The binder covers a patch of the Cyclic-phosphate processing Receiver domain-containing protein built around one helix. That helix offers a tryptophan and aliphatic side chains, with acidic residues at one end and an arginine in the loop beyond the other. A neighbouring strand and the target's N-terminus complete the surface.

The target sequence is: MKLWVDDIRTPPEGWAWAKTSDEALWLIDVAAYSGRDFEAISLDHDLGGDDTTRPVVLWMAEHDHWPGRVHVHSSNPPGVEWLRGMVERYGPGVTLR

The starting design, an 88-residue minibinder, is: SFKEELKELADKLMDVLEEIVKISKYDPKYDKLEILVAAGVYHLKKGNPKEAIKTLEEAIKNAEEKGLDEKVKEKLKKILEEMKKVAQ

A model of the two together, with the target as the first chain:
């Protein structure tokens, strides 16, 4: 399974679509509950209004629960830097000591 | 009330989601069905029955295309018809 998180831009074919951080967290939580992981999650940063994908990344880091891969498809340079920095420090395959 | 009806539908759909998790036993053919039904539950909980209807129609189509469990398909179709009555 692959998850696209973006409030406006449609996903590539075969990807599930979440338009808010809340929806993304719900789908991630259900997948975790059922013992399934996403192969990939692709993140826009800005999701309309004050909503962003930062809570999604924070949740994944807090619980050490990551998809196989994290992609960032945002055109917001500070948002991209923040998201990629978090994934680099805590993301899939990173050992916390 | 309208909110109470959506909550009852969300609970029914959540029961079907839990059944899907049990019968799938990690069979990847159920991956898309599971996530689409989960999205439907989300939309009902947020008070968005039109989005829930669209999502559940997608879920049923996926279940038919993949030849998934007949009892699950029946339950989803029944819930879909109830959603349509509530949304008018």
């Amino acid at each position: 399974m692959k998850l696209w998180v973006d409030d406006i831009r449609t996903p590539p074919e075969g990807w599930a679509w979440a338009k808010t951080s809340d929806e993304a967290l719900w789908l991630i939580d259900v997948a975790a509950y059922s013992g399934r992981d996403f192969e990939a999650i692709s993140l826009d940063h800005d999701l309309g209004g004050d909503d962003t994908t930062r809570p999604v990344v924070l949740w994944m880091a807090e619980h050490d629960h990551w998809p196989g891969r994290v992609h960032v498809h945002s055109s917001n340079p500070p948002g991209v830097e923040w998201l990629r920095g978090m994934v680099e420090r805590y993301g899939p395959g990173v050992t916390l000591r | 009330s309208f909110k109470e009806e959506l909550k009852e539908l969300a609970d029914k759909l959540m029961d079907v989601l839990e059944e899907i998790v049990k019968i799938s036993k990690y069979d990847p053919k159920y991956d898309k069905l599971e996530i689409l039904v989960a999205a439907g539950v989300y939309h009902l909980k947020k008070g968005n029955p039109k989005e829930a209807i669209k999502t559940l129609e997608e879920a049923i189509k996926n279940a038919e295309e993949k030849g998934l469990d007949e009892k699950v398909k029946e339950k989803l179709k029944k819930i879909l018809e109830e959603m349509k009555k509530v949304a008018q």

All structures and binding effects here come from a prediction model, not from measurement. Each step makes one or more substitutions in the reference, the best design so far. The binder meets the target with its first two helices, and residues belong to the binder unless marked as the target's.

Q: Does Y42F make this a weaker binder?

A: Yes, it is predicted to be far weaker. Y42, on helix 2, rests against target D22, E23 and W26 and hydrogen-bonds to target T20. Phenylalanine keeps the ring but lacks the hydroxyl, and the variant has no reliable docking position. That suggests the hydroxyl helps anchor this particular design, which remains the reference.

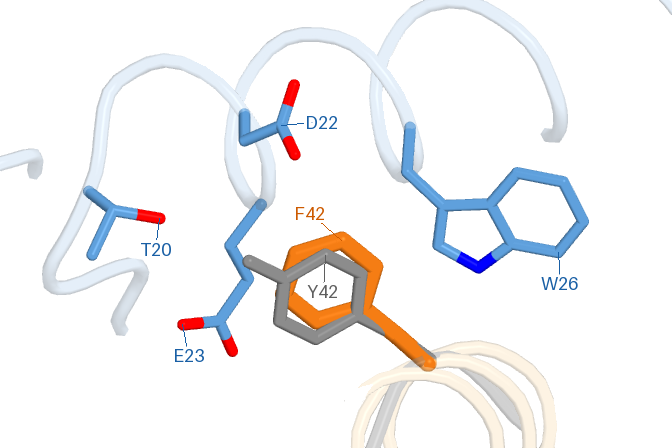
Y42F laid onto the earlier pose, with the old side chain gray, the new one orange and target T20, D22, E23 and W26 blue. Dashes in these pictures mark polar contacts in a single prediction; some don't hold up in repeat predictions, and the text doesn't count them.

Q: How should E18Y rank against the reference?

A: Below it in predicted binding. E18, on helix 1, only grazes target Y33, yet with tyrosine here the binder cannot be placed with confidence. So slight a contact does not explain the loss.

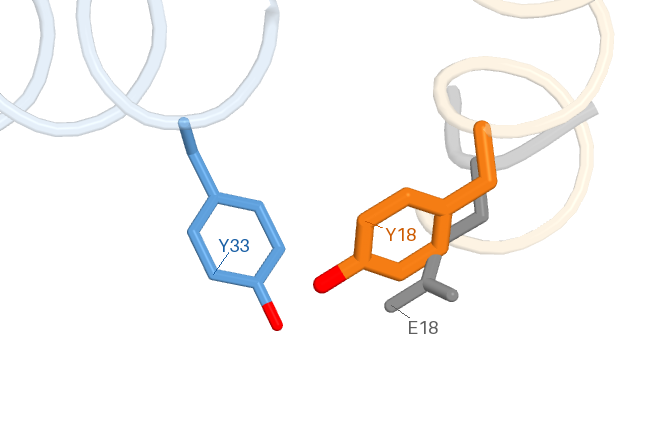
E18Y beside target Y33.

Q: After A38F, does binding go down?

A: Yes, modelled binding goes down. A38, on helix 2, lies against target V30 and makes a backbone hydrogen bond with target W26. With phenylalanine the pose becomes uncertain, probably because the helices approach too closely here to admit a ring.

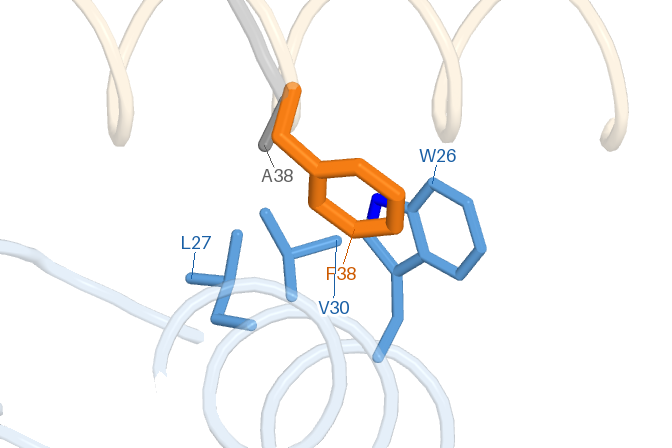
A38F laid onto the earlier pose, with target W26, L27 and V30.

Q: Does K32M weaken the binder?

A: No, it is predicted to be far stronger. K32, on helix 2, has no steady partner, whereas methionine settles against A16 on the target's strand. A flexible, uncharged side chain plausibly suits that small nonpolar spot better than lysine does. Y42 also gains a hydrogen bond to target D22, and K32M is carried forward.

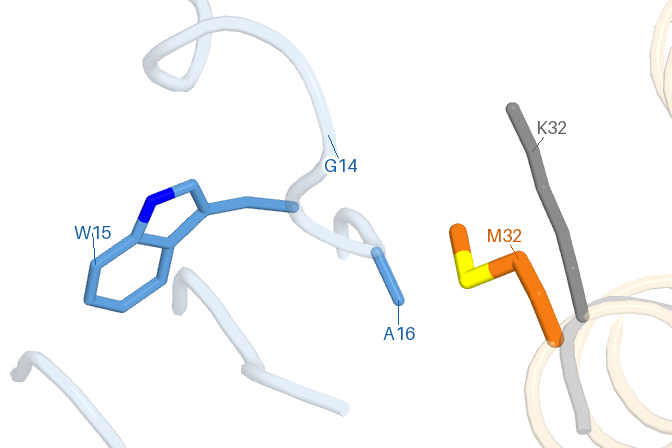
K32M with target G14, W15 and A16.

Q: Where does the combination of L17Y, V41G and Y42F rank?

A: Above the reference in computed binding, so all three are kept. On helix 1, Y17 meets target V30 as leucine did. On helix 2, G41 only brushes target W26, which valine pressed against. F42 keeps the contacts with target D22, E23 and W26 but gives up tyrosine's hydrogen bonds.

Elsewhere, M14 reaches target V30, I35 reaches target A16, and Y26 shifts from target G35 to target R36, which loses its hydrogen bonds with S24 and D27. No single substitution can take the credit. Y42F is very costly alone in the starting design, so its effect appears to depend on the surrounding sequence.

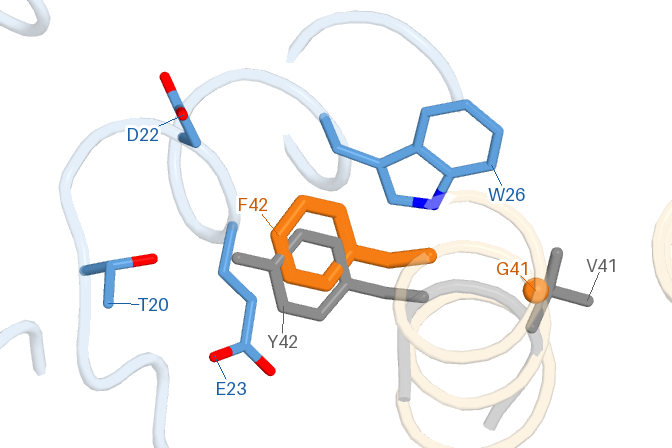
Y42F and V41G with target T20, D22, E23 and W26.

Q: Does binding drop with A39G?

A: Yes, predicted binding drops sharply. A39, on helix 2, lightly touches target E23 and L27, and glycine makes similarly faint contact with target W26 and L27. The contacts explain little, though a second glycine so near G41 may destabilize the helix.

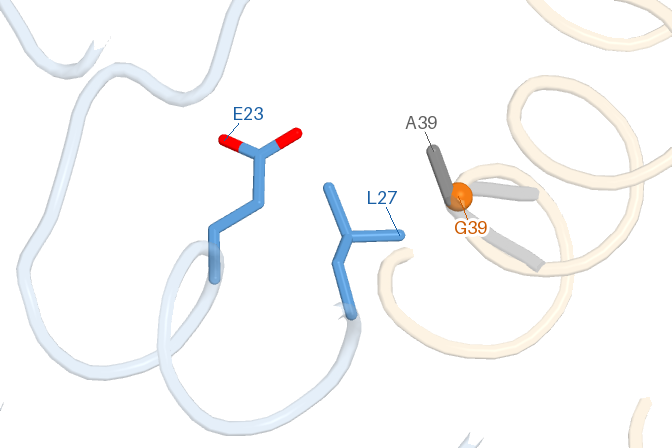
A39G with target E23 and L27.

Q: Do A39T, F42L and K46L together make a weaker binder?

A: Yes, a far weaker one in the model, and it docks differently. L42 merely grazes target V30, replacing the ring's contacts with target D22, E23 and W26. Neither T39 nor L46 finds a steady partner, and the salt bridge from K46 to target D22 is gone. Losing either the ring or the charge could matter, but these helix 2 changes cannot be separated.

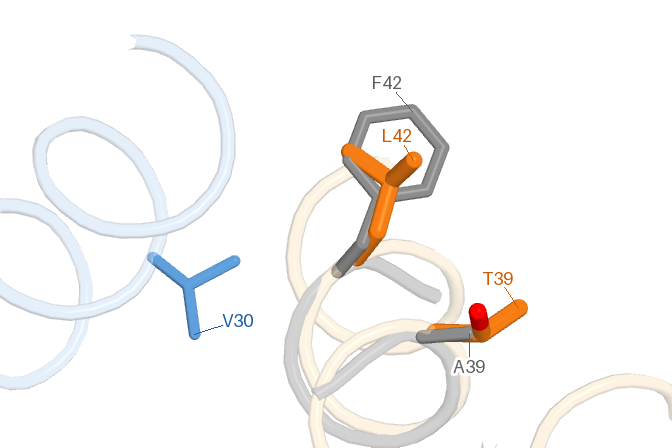
F42L and A39T near target V30, with the old binder laid onto the new pose.

Q: How does M32H compare with the reference?

A: It ranks far below in predicted binding. Histidine loses methionine's contact with target A16, and the binder takes another pose. Lysine also fails to engage here, which supports the idea that this spot favors a nonpolar side chain.

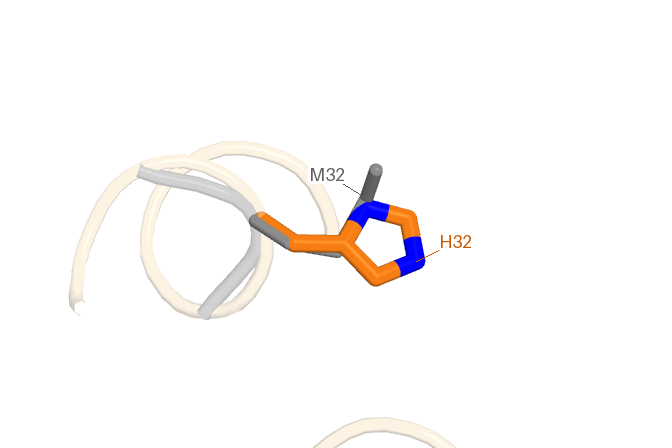
M32H, with the old binder laid onto the new pose and no target residue close enough to draw.

Q: After D31E, does binding fall?

A: No, computed binding rises instead. D31, on helix 2, touches target M1 and forms a salt bridge with target R36. Glutamate, one carbon longer, gives up that bridge but stays against target M1 and hydrogen-bonds to its backbone.

Target R36 loses Y26, regains its hydrogen bond with S24 and picks up packing from K25 and E34. These gains seem to outweigh bringing E31 near the like charge of target E39. D31E joins the reference.

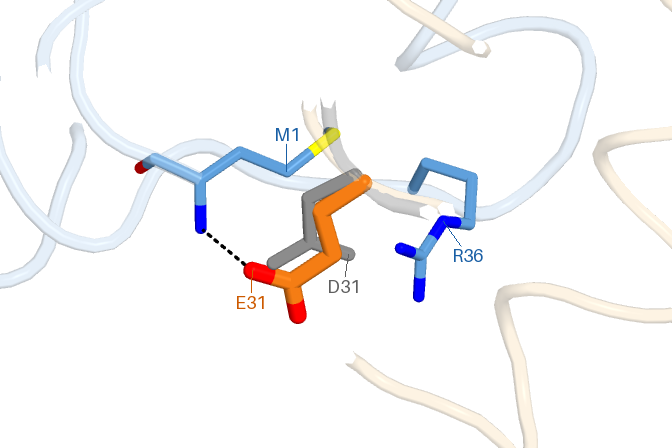
D31E with target M1 and R36.

Q: Is the binder weaker with K25G?

A: Yes, it is predicted to be weaker. K25, on helix 1, lies against target R36, and glycine has no side chain to take over. Y17 gains target S34, but V21 loses target R36 and E34 loses target M1, suggesting that this end of the interface loosens.

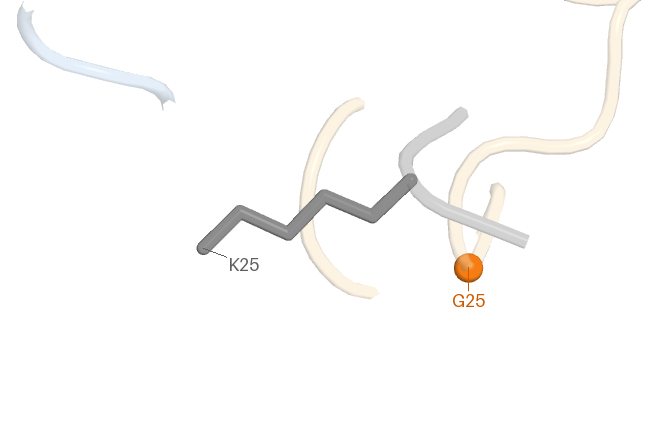
K25G, with the old binder laid onto the new pose and no target residue within drawing range.

Q: Where should F42M be ranked?

A: Far below the reference in modelled binding. The ring of F42 covers target D22, E23 and W26, while methionine leaves no dependable pose. Being hydrophobic is apparently not enough, and the site may need a broad, rigid face.

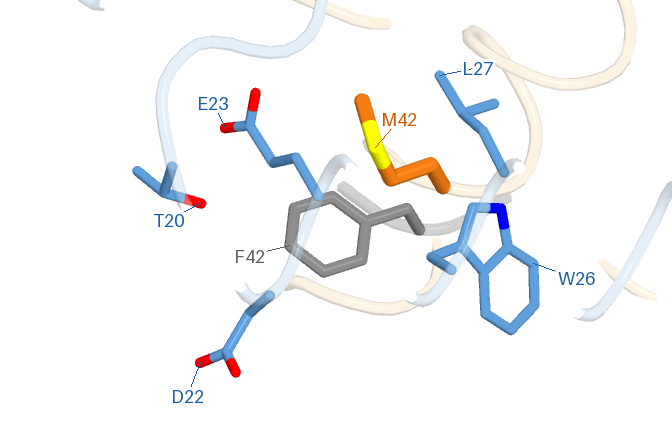
F42M with target T20, D22, E23, W26 and L27.

Q: Does K25N lower binding?

A: Yes, predicted binding is lower. Asparagine loses lysine's contact with target R36, and again V21 parts from target R36 and E34 from target M1. New contacts from Y17 to target S34 and Y26 to target R36 do not appear to compensate. Lysine's long hydrocarbon stem may be what counts.

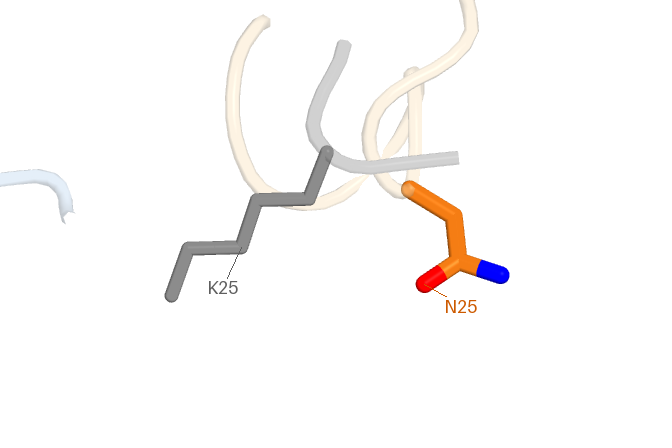
K25N, with the old binder laid onto the new pose and no target residue near enough to show.

Q: Do S24Y, E31G and A39M together weaken the binder?

A: Yes, the prediction is far weaker, with no trustworthy pose. The substitutions remove the serine that hydrogen-bonds to target R36 and the glutamate that holds target M1, while adding bulk near target E23 and L27. Any of them could contribute.

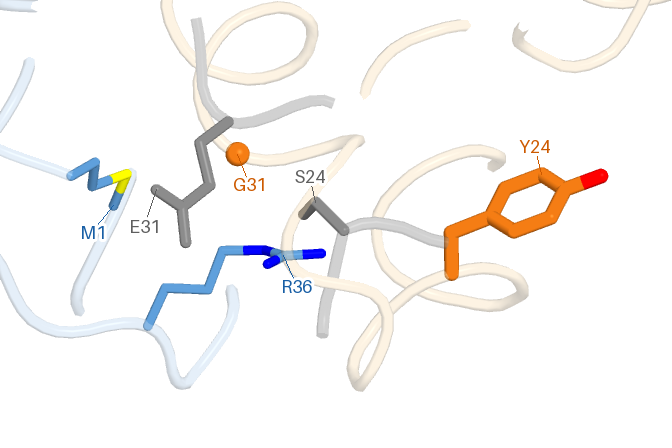
E31G and S24Y with target M1 and R36.

Q: How does K25D rank against the reference?

A: Below it in computed binding. Aspartate could in principle pair with target R36, but it makes no lasting contact. Y26 picks up that arginine, while V21 and E34 lose the same packing as with glycine or asparagine. All three replacements are shorter than lysine, which points to reach more than charge.

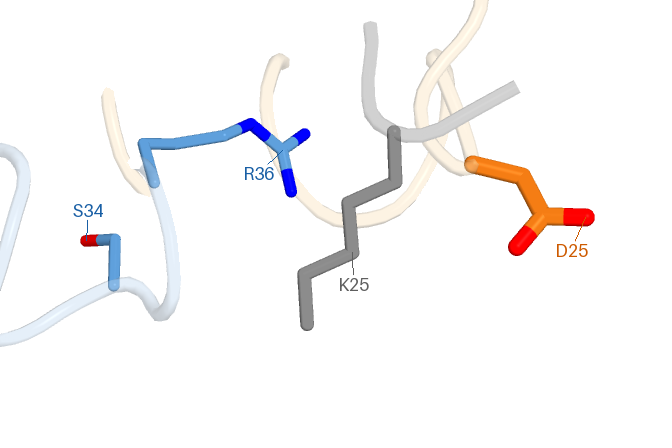
K25D with target S34 and R36.

Q: Does binding go down after E34Q?

A: Yes, predicted binding falls steeply. E34, on helix 2, nestles against target M1 and R36 and forms a salt bridge with the arginine. Glutamine makes no steady contact, and the pose changes. Because the two side chains are nearly the same size, the negative charge is probably what matters.

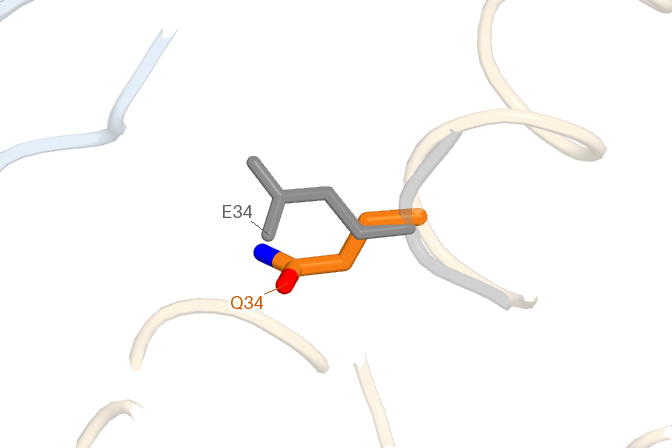
E34Q, with the old binder laid onto the new pose and no target residue close enough to appear.

Q: Does F42T give a weaker binder?

A: Yes, it is modelled as far weaker, and its placement is uncertain. Small, branched threonine is unlikely to cover target D22, E23 and W26 as phenylalanine does. Like methionine, it argues for an aromatic ring here.

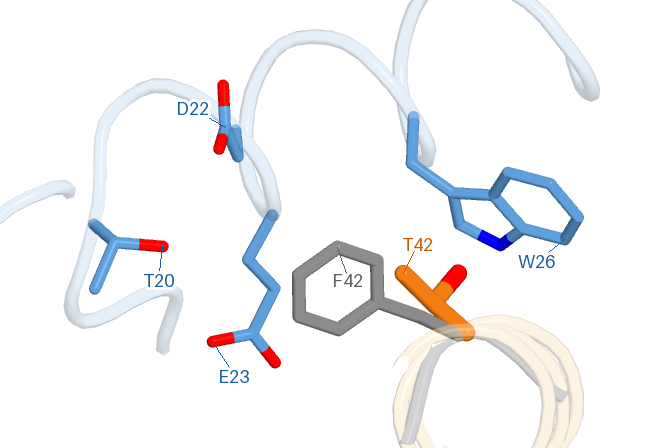
F42T laid onto the earlier pose, with target T20, D22, E23 and W26.

Q: Where does A39F stand against the reference?

A: Below it in predicted binding. Phenylalanine packs against target E23 and L27, which alanine only skims. However, S24 and K25 let go of target R36, and E31 trades its hydrogen bond to target M1 for a salt bridge with that arginine. The ring may gain local contact by nudging the binder out of its better fit.

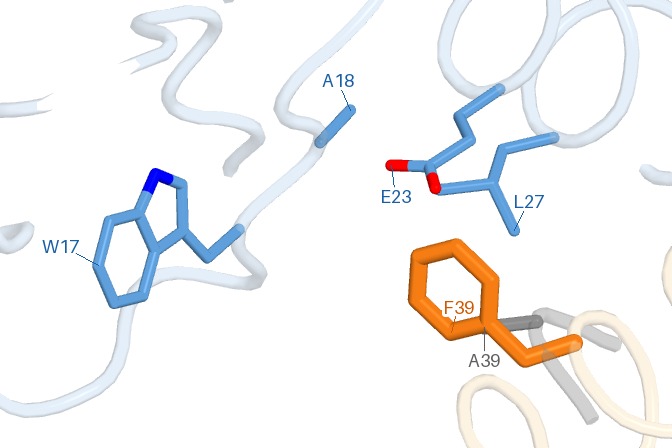
A39F with target W17, A18, E23 and L27.

Q: After A39K, does binding decline?

A: No, computed binding stays about level. Lysine goes beyond alanine's light touch, lying along target L27 and hydrogen-bonding to the backbone of target W17. E31 moves clear of target E39, but S24 loses its hydrogen bond to target R36. Gains and losses may cancel, and the reference keeps alanine.

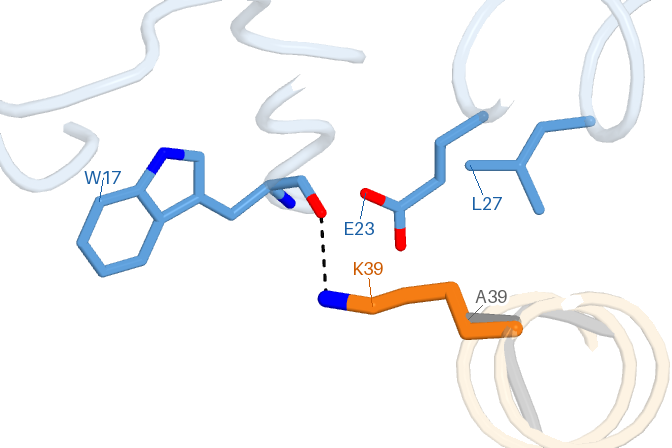
A39K with target W17, E23 and L27.

Q: Does H43N make the binder weaker?

A: Yes, it is expected to be weaker. H43, on helix 2, just reaches target E23, and asparagine has no steady contact. E31 gains a salt bridge with target R36 and leaves the like charge of target E39, both seemingly helpful, so the contacts do not readily explain the result.

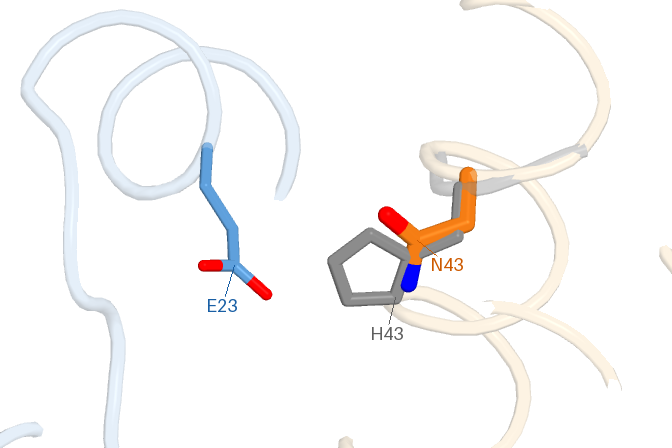
H43N beside target E23.

The best design overall carries L17Y, D31E, K32M, V41G and Y42F, and its predicted binding is far better than that of the start, with a confidently modelled interface.

Its sequence is: SFKEELKELADKLMDVYEEIVKISKYDPKYEMLEILVAAGGFHLKKGNPKEAIKTLEEAIKNAEEKGLDEKVKEKLKKILEEMKKVAQ

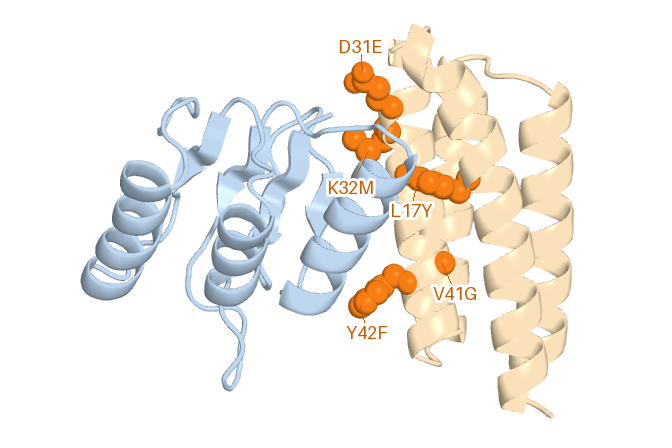
The final complex, with the target pale blue, the binder pale orange and side chains that differ from the start as orange spheres.

The predictions favor a binder whose helix 2 carries most of the interface. At one end, they call for an aromatic ring at position 42 against target D22, E23 and W26, with the choice of tyrosine or phenylalanine depending on the rest of the design. K46 pairs with target D22 nearby, though it is never tested alone. Toward the other end, they favor nonpolar methionine at 32 against target A16, beside I35 and its hydrophobic contacts.

Around target M1 and R36, the predictions favor a negative charge at 34, glutamate over aspartate at 31, and a long side chain such as lysine at 25 on helix 1. Alanine suits 38, alanine or lysine suits 39, and E18 and H43 fare better than the replacements tried. The changes to avoid are removing the ring at 42, neutralizing 34, making 32 polar, shortening 25, and placing glycine at 39 or phenylalanine at 38 or 39.